Interviewer: How does a small helical binder grip a surface where aromatic rings lie among acidic and basic side chains? That is the problem at this site on the ribosomal maturation protein DarP.

Target: MPDANDNNSPDPEQDLAPSKSAVKRQMLALQRLGESLLELNDKQLTQIPITDEQLLLALRETRQIRSNSARKRHLQLIGKLMRHIDPQPIERAIAAIHQGKQTNVDALHHLERLREDILAAGISGVELATARWPEADRQQLRQLVLQHQREIQRGKPPAASRKLFRYLRELQDFYGDAD

Starting binder, 63 residues: MTRRERLERMYRFAMIQYRAALFRMALHALRGEEDTPEGKDDADLAPYLIDKLAQLRREIAAA

Modelled complex:
């Protein structure tokens, strides 16, 4: 029986509250902010001024969630916790991280070229990534190359290419260049 | 860098990937996108990363 979703929502003391459209826009903005936090690597997260202990705990505990219903509840919890923080310092810190990435346009072009080289080489392209980042997960790289080959054979959209670029960016952001 | 320090670094990276996959799975469910290729890919990635995290934890304990 649904009880938390529908009833007991009205609060007459909220006559000055935002419209339903404004509330929806605020919720979407908070969801985008939460998404941005989850996309950051560990080093980048240390730059974000998260002071809410409940939010930090919720982010840490997501790894142990195994059911789809529990995962939905965690997203709802994270969204609720995001409403109780000042989002501006977090948005500024994320923007500063993005400004650093914008100033590294040549690095992004090198990642795009590496992605194309990996996919063109097939399975042996995994070596191109591990030569640069020895700690890269060879199994994930192999599965992305195999998915790309299947997409070409079946004429499917290039999802593997986007996922490989995301993975290469994560490697670059976390490990940096191999010395 | 010691073998333990390298493994701990790999563990931290895998944890970040795992949390990101869980968050994307929650968004897929909220948006009704669980059956899309992206939704299925994240649903497969999360249990893989759980196993990888468990393996790394064992290797760290042995180092």
């Amino acid at each position: 029986m649904p009880d938390a979703n529908d009833n007991n929502s009205p609060d007459p003391e909220q006559d000055l509250a935002p419209s339903k459209s404004a509330v929806k826009r605020q919720m979407l903005a908070l969801q985008r902010l939460g998404e941005s936090l989850l996309e950051l690597n560990d080093k980048q997260l240390t730059q974000i001024p998260i002071t809410d202990e409940q939010l930090l705990l919720a982010l840490r505990e997501t790894r142990q969630i195994r059911s789809n219903s529990a995962r939905k509840r965690h997203l709802q919890l994270i969204g609720k916790l995001m409403r109780h923080i000042d989002p501006q310092p977090i948005e500024r810190a994320i923007a500063a991280i993005h400004q650093g990435k914008q100033t590294n346009v040549d690095a992004l072009h090198h990642l795009e070229r590496l992605r194309e080289d990996i996919l063109a080489a097939g399975i042996s392209g995994v070596e191109l990534a591990t030569a640069r980042w020895p700690e890269a997960d060879r199994q994930q790289l192999r599965q992305l190359v195999l998915q790309h080959q299947r997409e070409i054979q079946r004429g499917k959209p290039p999802a593997a290419s986007r996922k490989l670029f995301r993975y290469l960016r994560e490697l670059q952001d976390f490990y940096g260049d191999a010395d | 860098m010691t073998r333990r320090e390298r493994l701990e670094r790999m563990y931290r990276f895998a944890m970040i990937q795992y949390r990101a996959a869980l968050f994307r799975m929650a968004l897929h469910a909220l948006r009704g996108e669980e059956d899309t290729p992206e939704g299925k890919d994240d649903a497969d990635l999360a249990p893989y990363l759980i196993d990888k995290l468990a393996q790394l934890r064992r290797e760290i304990a042995a180092a």

Designer: It has to cover the rings while accommodating the charges. All structures and binding changes here are computed predictions, not observations. Substituted residues are always the binder's, and the residues they contact are the target's.

Interviewer: Take Ala20→Tyr/Asp41→Ala/Lys52→His. Ala20 has no steady contact, while Asp41 and Lys52 form salt bridges with Lys163 and Asp137. Does this damage the interface?

Designer: No, predicted binding holds, and the starting design remains the running best. In a shifted pose, Tyr20 meets His98 and Glu170 and hydrogen-bonds to Lys101. Ala41 still touches Lys163, but His52 only grazes Asp137. New contacts may offset the lost bridges.

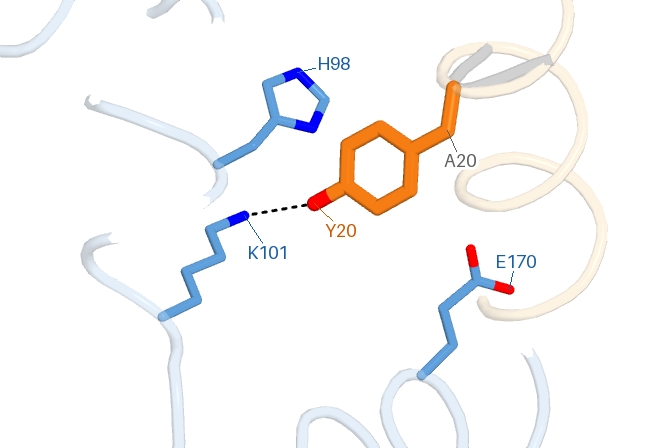
Ala20→Tyr near His98, Lys101 and Glu170, overlaid on the new pose, with the old side chain gray, the new orange and target residues blue. Here and below, any dashes link polar atoms that lie close in one sampled model; the text goes by what most predictions agree on, which may be fewer bonds.

Interviewer: In the first helix, Arg6 rests on Glu135, and Phe13 on Tyr167, Glu170, Leu171, Phe174 and Tyr175. Is binding preserved, improved or reduced by Arg6→Lys/Phe13→Met?

Designer: Improved, in the prediction, making this the running best. The pose shifts, Lys6 hardly reaches Glu135, and Met13 covers the same patch except Tyr167. These thinner contacts don't explain the gain.

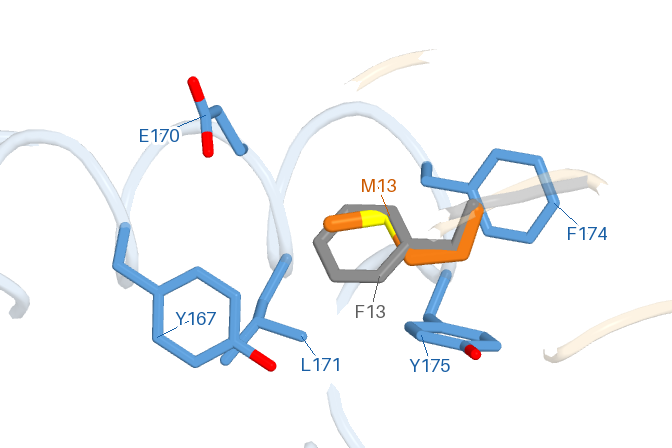
Phe13→Met beside Tyr167, Leu171, Phe174 and Tyr175, overlaid on the new pose.

Interviewer: Does Met13→Val/Leu22→Ser/Tyr48→Ser strengthen binding? Met13 covers that patch and Leu22 has no regular partner. Tyr48, in the second helix, hydrogen-bonds to Asp137 and lies against Gln139 and Gln140.

Designer: No, predicted binding is far weaker, with no reliable pose. Shortening two well-connected side chains probably leaves gaps, though their effects can't be separated.

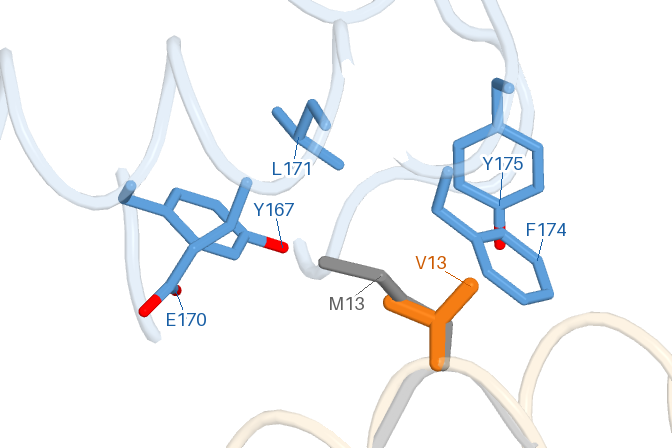
Met13→Val near Leu171, Phe174 and Tyr175, placed on the earlier pose.

Interviewer: Gln17 hydrogen-bonds to Gln140 and leans on Tyr167. Does Gln17→Arg harm the interface?

Designer: No, it likely benefits binding and becomes the running best. Arg17 keeps both contacts and adds a salt bridge to Glu170, plausibly because it combines reach with positive charge. As the pose adjusts, the binder's Asp41 replaces its Glu38 as the partner of Arg162.

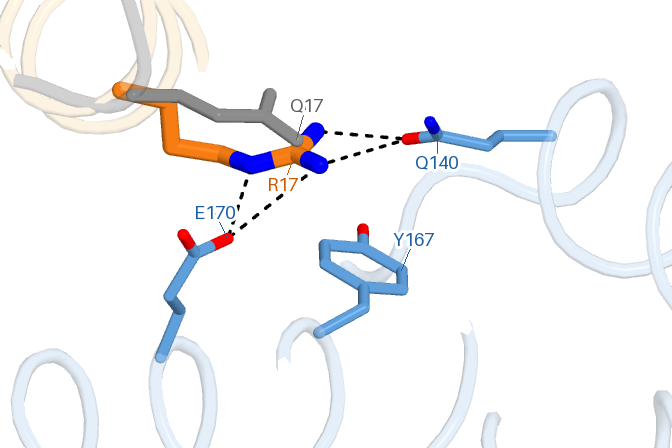
Gln17→Arg with Gln140, Tyr167 and Glu170.

Interviewer: What about Met10→Gln/Met13→Phe/Leu30→Glu? Met10 touches Glu135, Met13 sits on the aromatic patch, and Leu30 has no steady contact.

Designer: Predicted binding improves, so all three carry forward. The pose shifts, Phe13 regains Tyr167, Gln10 stays on Glu135, and Glu30 remains unengaged. Broader ring coverage and a polar neighbor for Glu135 may both help, but neither is tested alone.

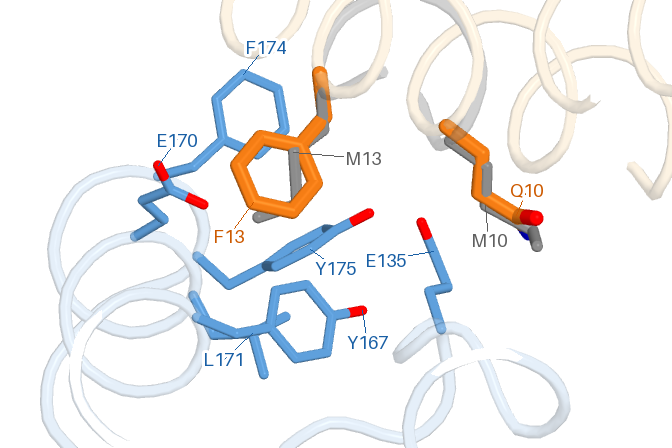
Met13→Phe and Met10→Gln with Glu135, Tyr167, Leu171, Phe174 and Tyr175.

Interviewer: Asp41 now pairs with Arg162 and lies against Lys163. Does Asp41→Ser strengthen binding?

Designer: No, computed binding gets much weaker. Ser41 scarcely reaches Lys163, and the binder's Asp44 loses its bridge to that lysine too. This pose seems to depend on the acid. Alanine was tolerated earlier, but with other substitutions and before the Arg162 pairing arose.

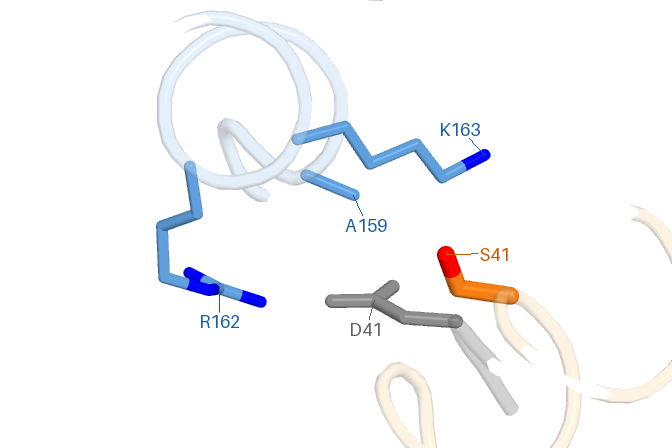
Asp41→Ser near Ala159, Arg162 and Lys163.

Interviewer: Is Phe13→Lys/Leu45→Trp/Tyr48→Phe damaging? Phe13 spans the aromatic patch, Leu45 grazes Gln140, and Tyr48 hydrogen-bonds to Asp137 and the Gln140 backbone.

Designer: Yes, binding likely suffers badly. The binder sits differently, and none of the three new residues holds a contact. A charge at the hydrophobic patch, added bulk and a missing hydroxyl could each contribute.

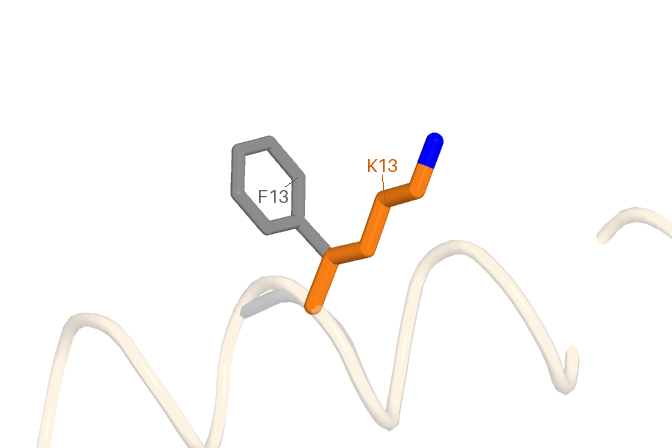
Phe13→Lys overlaid on the new pose, with no target residue close enough to draw.

Interviewer: The binder's Asp42 forms a salt bridge with Arg166. How does binding fare after Asp42→Gln?

Designer: It is greatly reduced in the prediction. The pose shifts and neutral Gln42 only brushes Arg166, suggesting that negative charge suits this basic stretch.

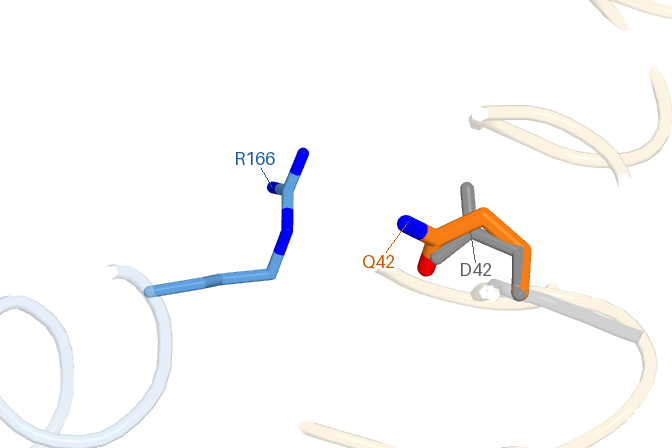
Asp42→Gln near Arg166, overlaid on the new pose.

Interviewer: Leu22, Glu38 and Ala46 currently have no steady partners. Does Leu22→Gln/Glu38→His/Ala46→Asn strengthen binding?

Designer: Yes, predicted binding strengthens, and this becomes the running best. His38 settles against Arg162, while the other two stay unengaged. That contact may help, but the credit belongs to the set.

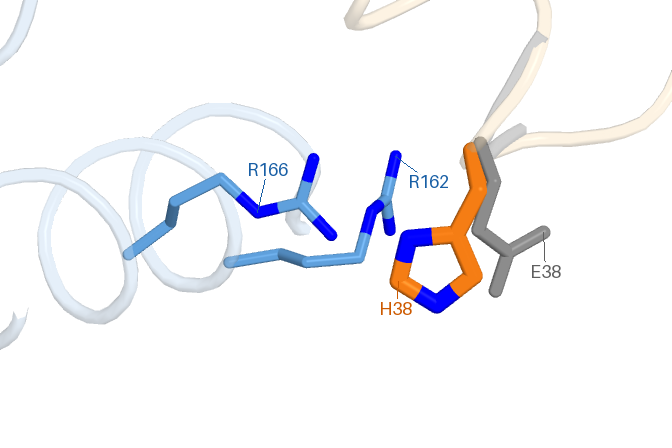
Glu38→His with Arg162 and Arg166.

Interviewer: Gln10 touches Glu135, and Asp41 still engages Arg162 and Lys163. Does Gln10→Asp/Asp41→Ser hurt?

Designer: Yes, binding likely suffers severely, and no dependable pose emerges. Ser41 was already costly alone, and Asp10 may add repulsion from Glu135.

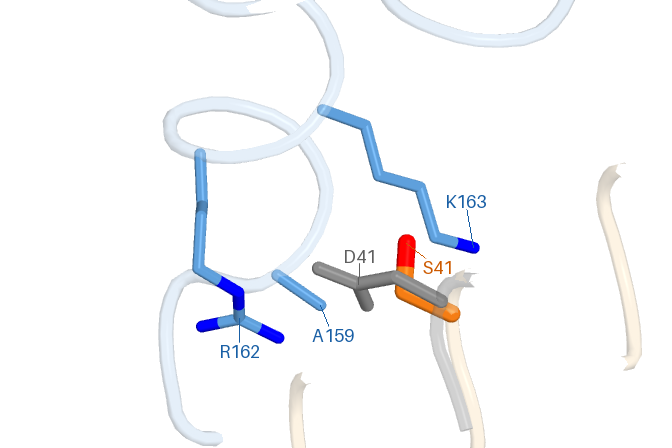
Asp41→Ser near Arg162 and Lys163, placed on the earlier pose.

Interviewer: Leu45 makes only glancing contact with Gln140. Is binding preserved, improved or reduced by Leu45→Tyr?

Designer: Sharply reduced, the model predicts. Tyr45 hydrogen-bonds to the Lys163 backbone and meets Arg166, but the pose shifts, and the binder's Gln10, His38 and Asp42 lose their partners. The larger ring apparently displaces more than it adds.

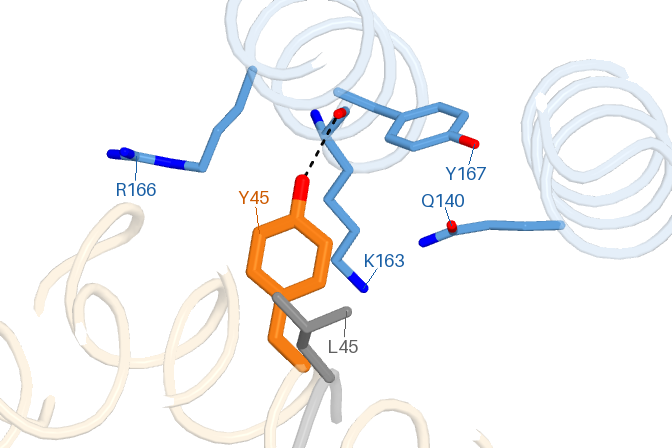
Leu45→Tyr among Gln140, Lys163, Arg166 and Tyr167.

Interviewer: Does Phe13→Arg/Tyr48→Leu strengthen binding? Phe13 covers the aromatic patch, and Tyr48 contacts Asp137, Gln139 and Gln140.

Designer: No, expected binding is far weaker, without a credible pose. Arginine brings charge to a largely hydrophobic surface and leucine lacks tyrosine's hydrogen-bonding group, so either could be responsible.

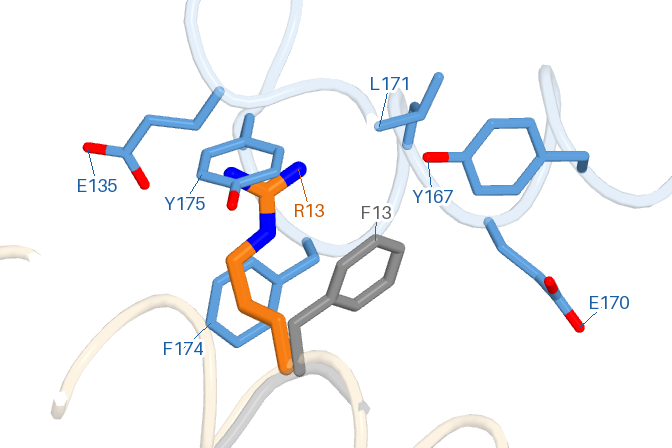
Phe13→Arg near Tyr167, Leu171, Phe174 and Tyr175, placed on the earlier pose.

Interviewer: Phe23 has no lasting target contact. Does Phe23→Val damage the interface?

Designer: No, binding likely holds, and the running best is unchanged. Val23 has no partner either. The binder's Asp42 loses its Arg166 bridge, so losing that bridge may not fully explain the cost of Asp42→Gln.

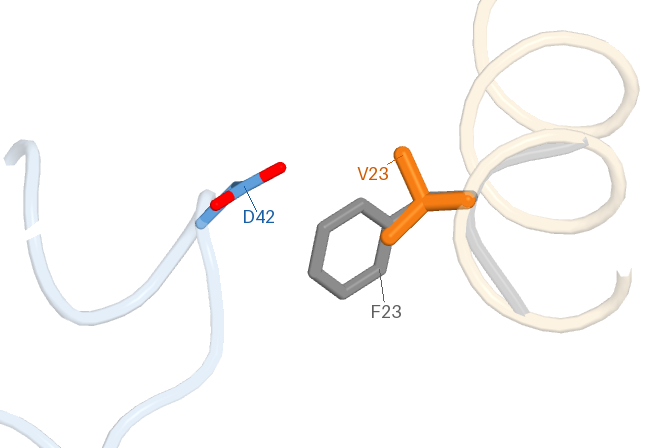
Phe23→Val near the target's own Asp42, overlaid on the new pose.

Interviewer: What follows from Arg12→Gln/Phe13→Met/Asp44→Arg? Arg12 skims Phe174, Phe13 occupies its patch, and Asp44 pairs with Lys163.

Designer: Predicted binding is greatly reduced, and the pose becomes uncertain. Methionine was acceptable earlier, so I suspect the charge reversal facing Lys163, though it isn't isolated.

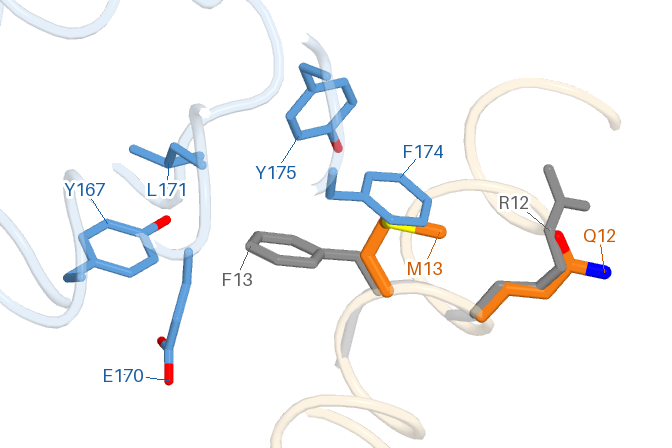
Phe13→Met and Arg12→Gln near Leu171, Phe174 and Tyr175, placed on the earlier pose.

Interviewer: His38 rests against Arg162. Does His38→Arg strengthen binding?

Designer: No, computed binding stays about the same, and histidine is kept. Arg38 lies near the like charge of Arg166 with no evident cost, suggesting a forgiving position.

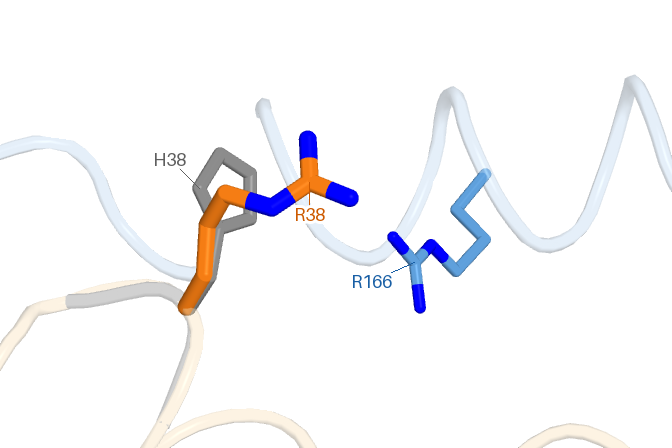
His38→Arg near Arg166, overlaid on the new pose.

Interviewer: Arg9 pairs with Glu135 and lies on Phe174 and Tyr175, while Asp41 pairs with Arg162. Is Arg9→Tyr/Asp41→Gln damaging?

Designer: Yes, binding likely suffers heavily, with no trustworthy pose. Removing a bridging charge from each helix may be the reason.

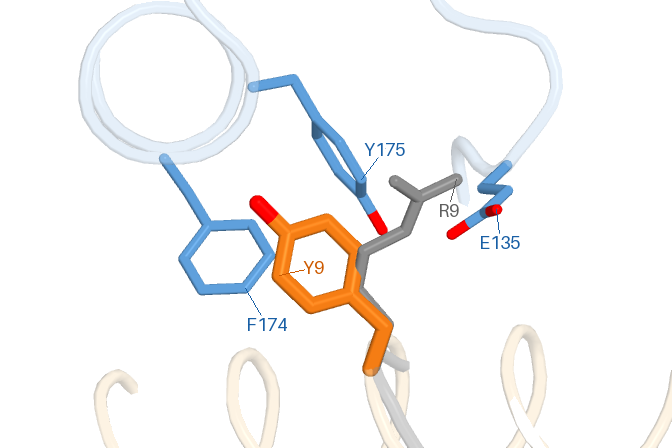
Arg9→Tyr near Glu135, Phe174 and Tyr175, placed on the earlier pose.

Interviewer: And Gln10→Glu/Arg17→Gln/Asp41→Ser? Gln10 touches Glu135, Arg17 engages Gln140, Tyr167 and Glu170, and Asp41 meets Arg162 and Lys163.

Designer: Predicted binding is much reduced, and no pose is convincing. This undoes the helpful arginine, repeats the costly serine and puts an acid beside Glu135, all plausible contributors.

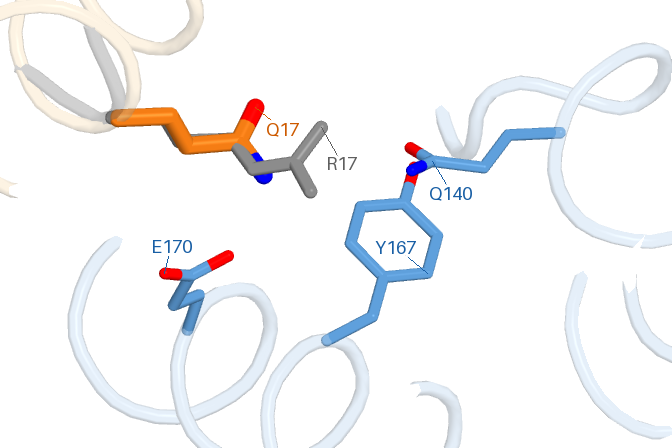
Arg17→Gln near Gln140, Tyr167 and Glu170, placed on the earlier pose.

Interviewer: Which design is best overall?

Designer: The one carrying Arg6→Lys/Met10→Gln/Gln17→Arg/Leu22→Gln/Leu30→Glu/Glu38→His/Ala46→Asn. It is predicted to bind far better than the start, with a confidently modelled interface.

Final binder: MTRREKLERQYRFAMIRYRAAQFRMALHAERGEEDTPHGKDDADLNPYLIDKLAQLRREIAAA

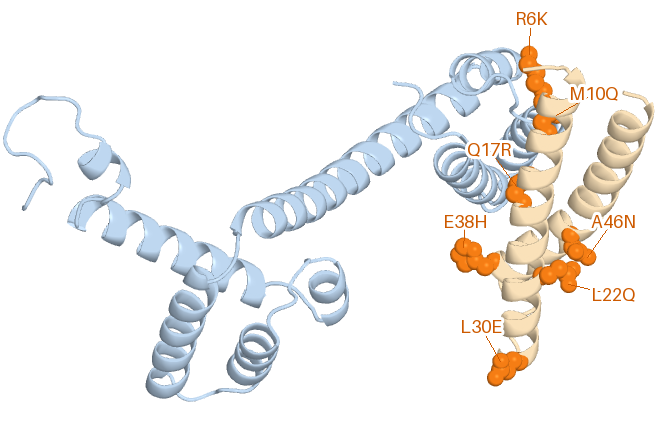
The final complex, with the target pale blue, the binder pale orange and side chains that differ from the start as orange spheres.

Interviewer: What does this target want from a binder?

Designer: On the first helix, the predictions favor a large hydrophobic residue at 13, phenylalanine or methionine, over the patch around Leu171, Phe174 and Tyr175, with Ile16 alongside. They favor arginine at 17 for Glu170, and keeping Arg9 for Glu135. On the second helix, they favor aspartates at 41, 42 and 44 facing Arg162, Arg166 and Lys163, and Tyr48 hydrogen-bonding to Asp137 and Gln140. Positions 23 and 38 look tolerant.

They argue against neutralizing 41 or 42 in this pose, or placing a bulky ring at 45. On weaker evidence, from combined substitutions only, they also disfavor small or charged residues at 13, acids at 10, positive charge at 44 and replacing Tyr48.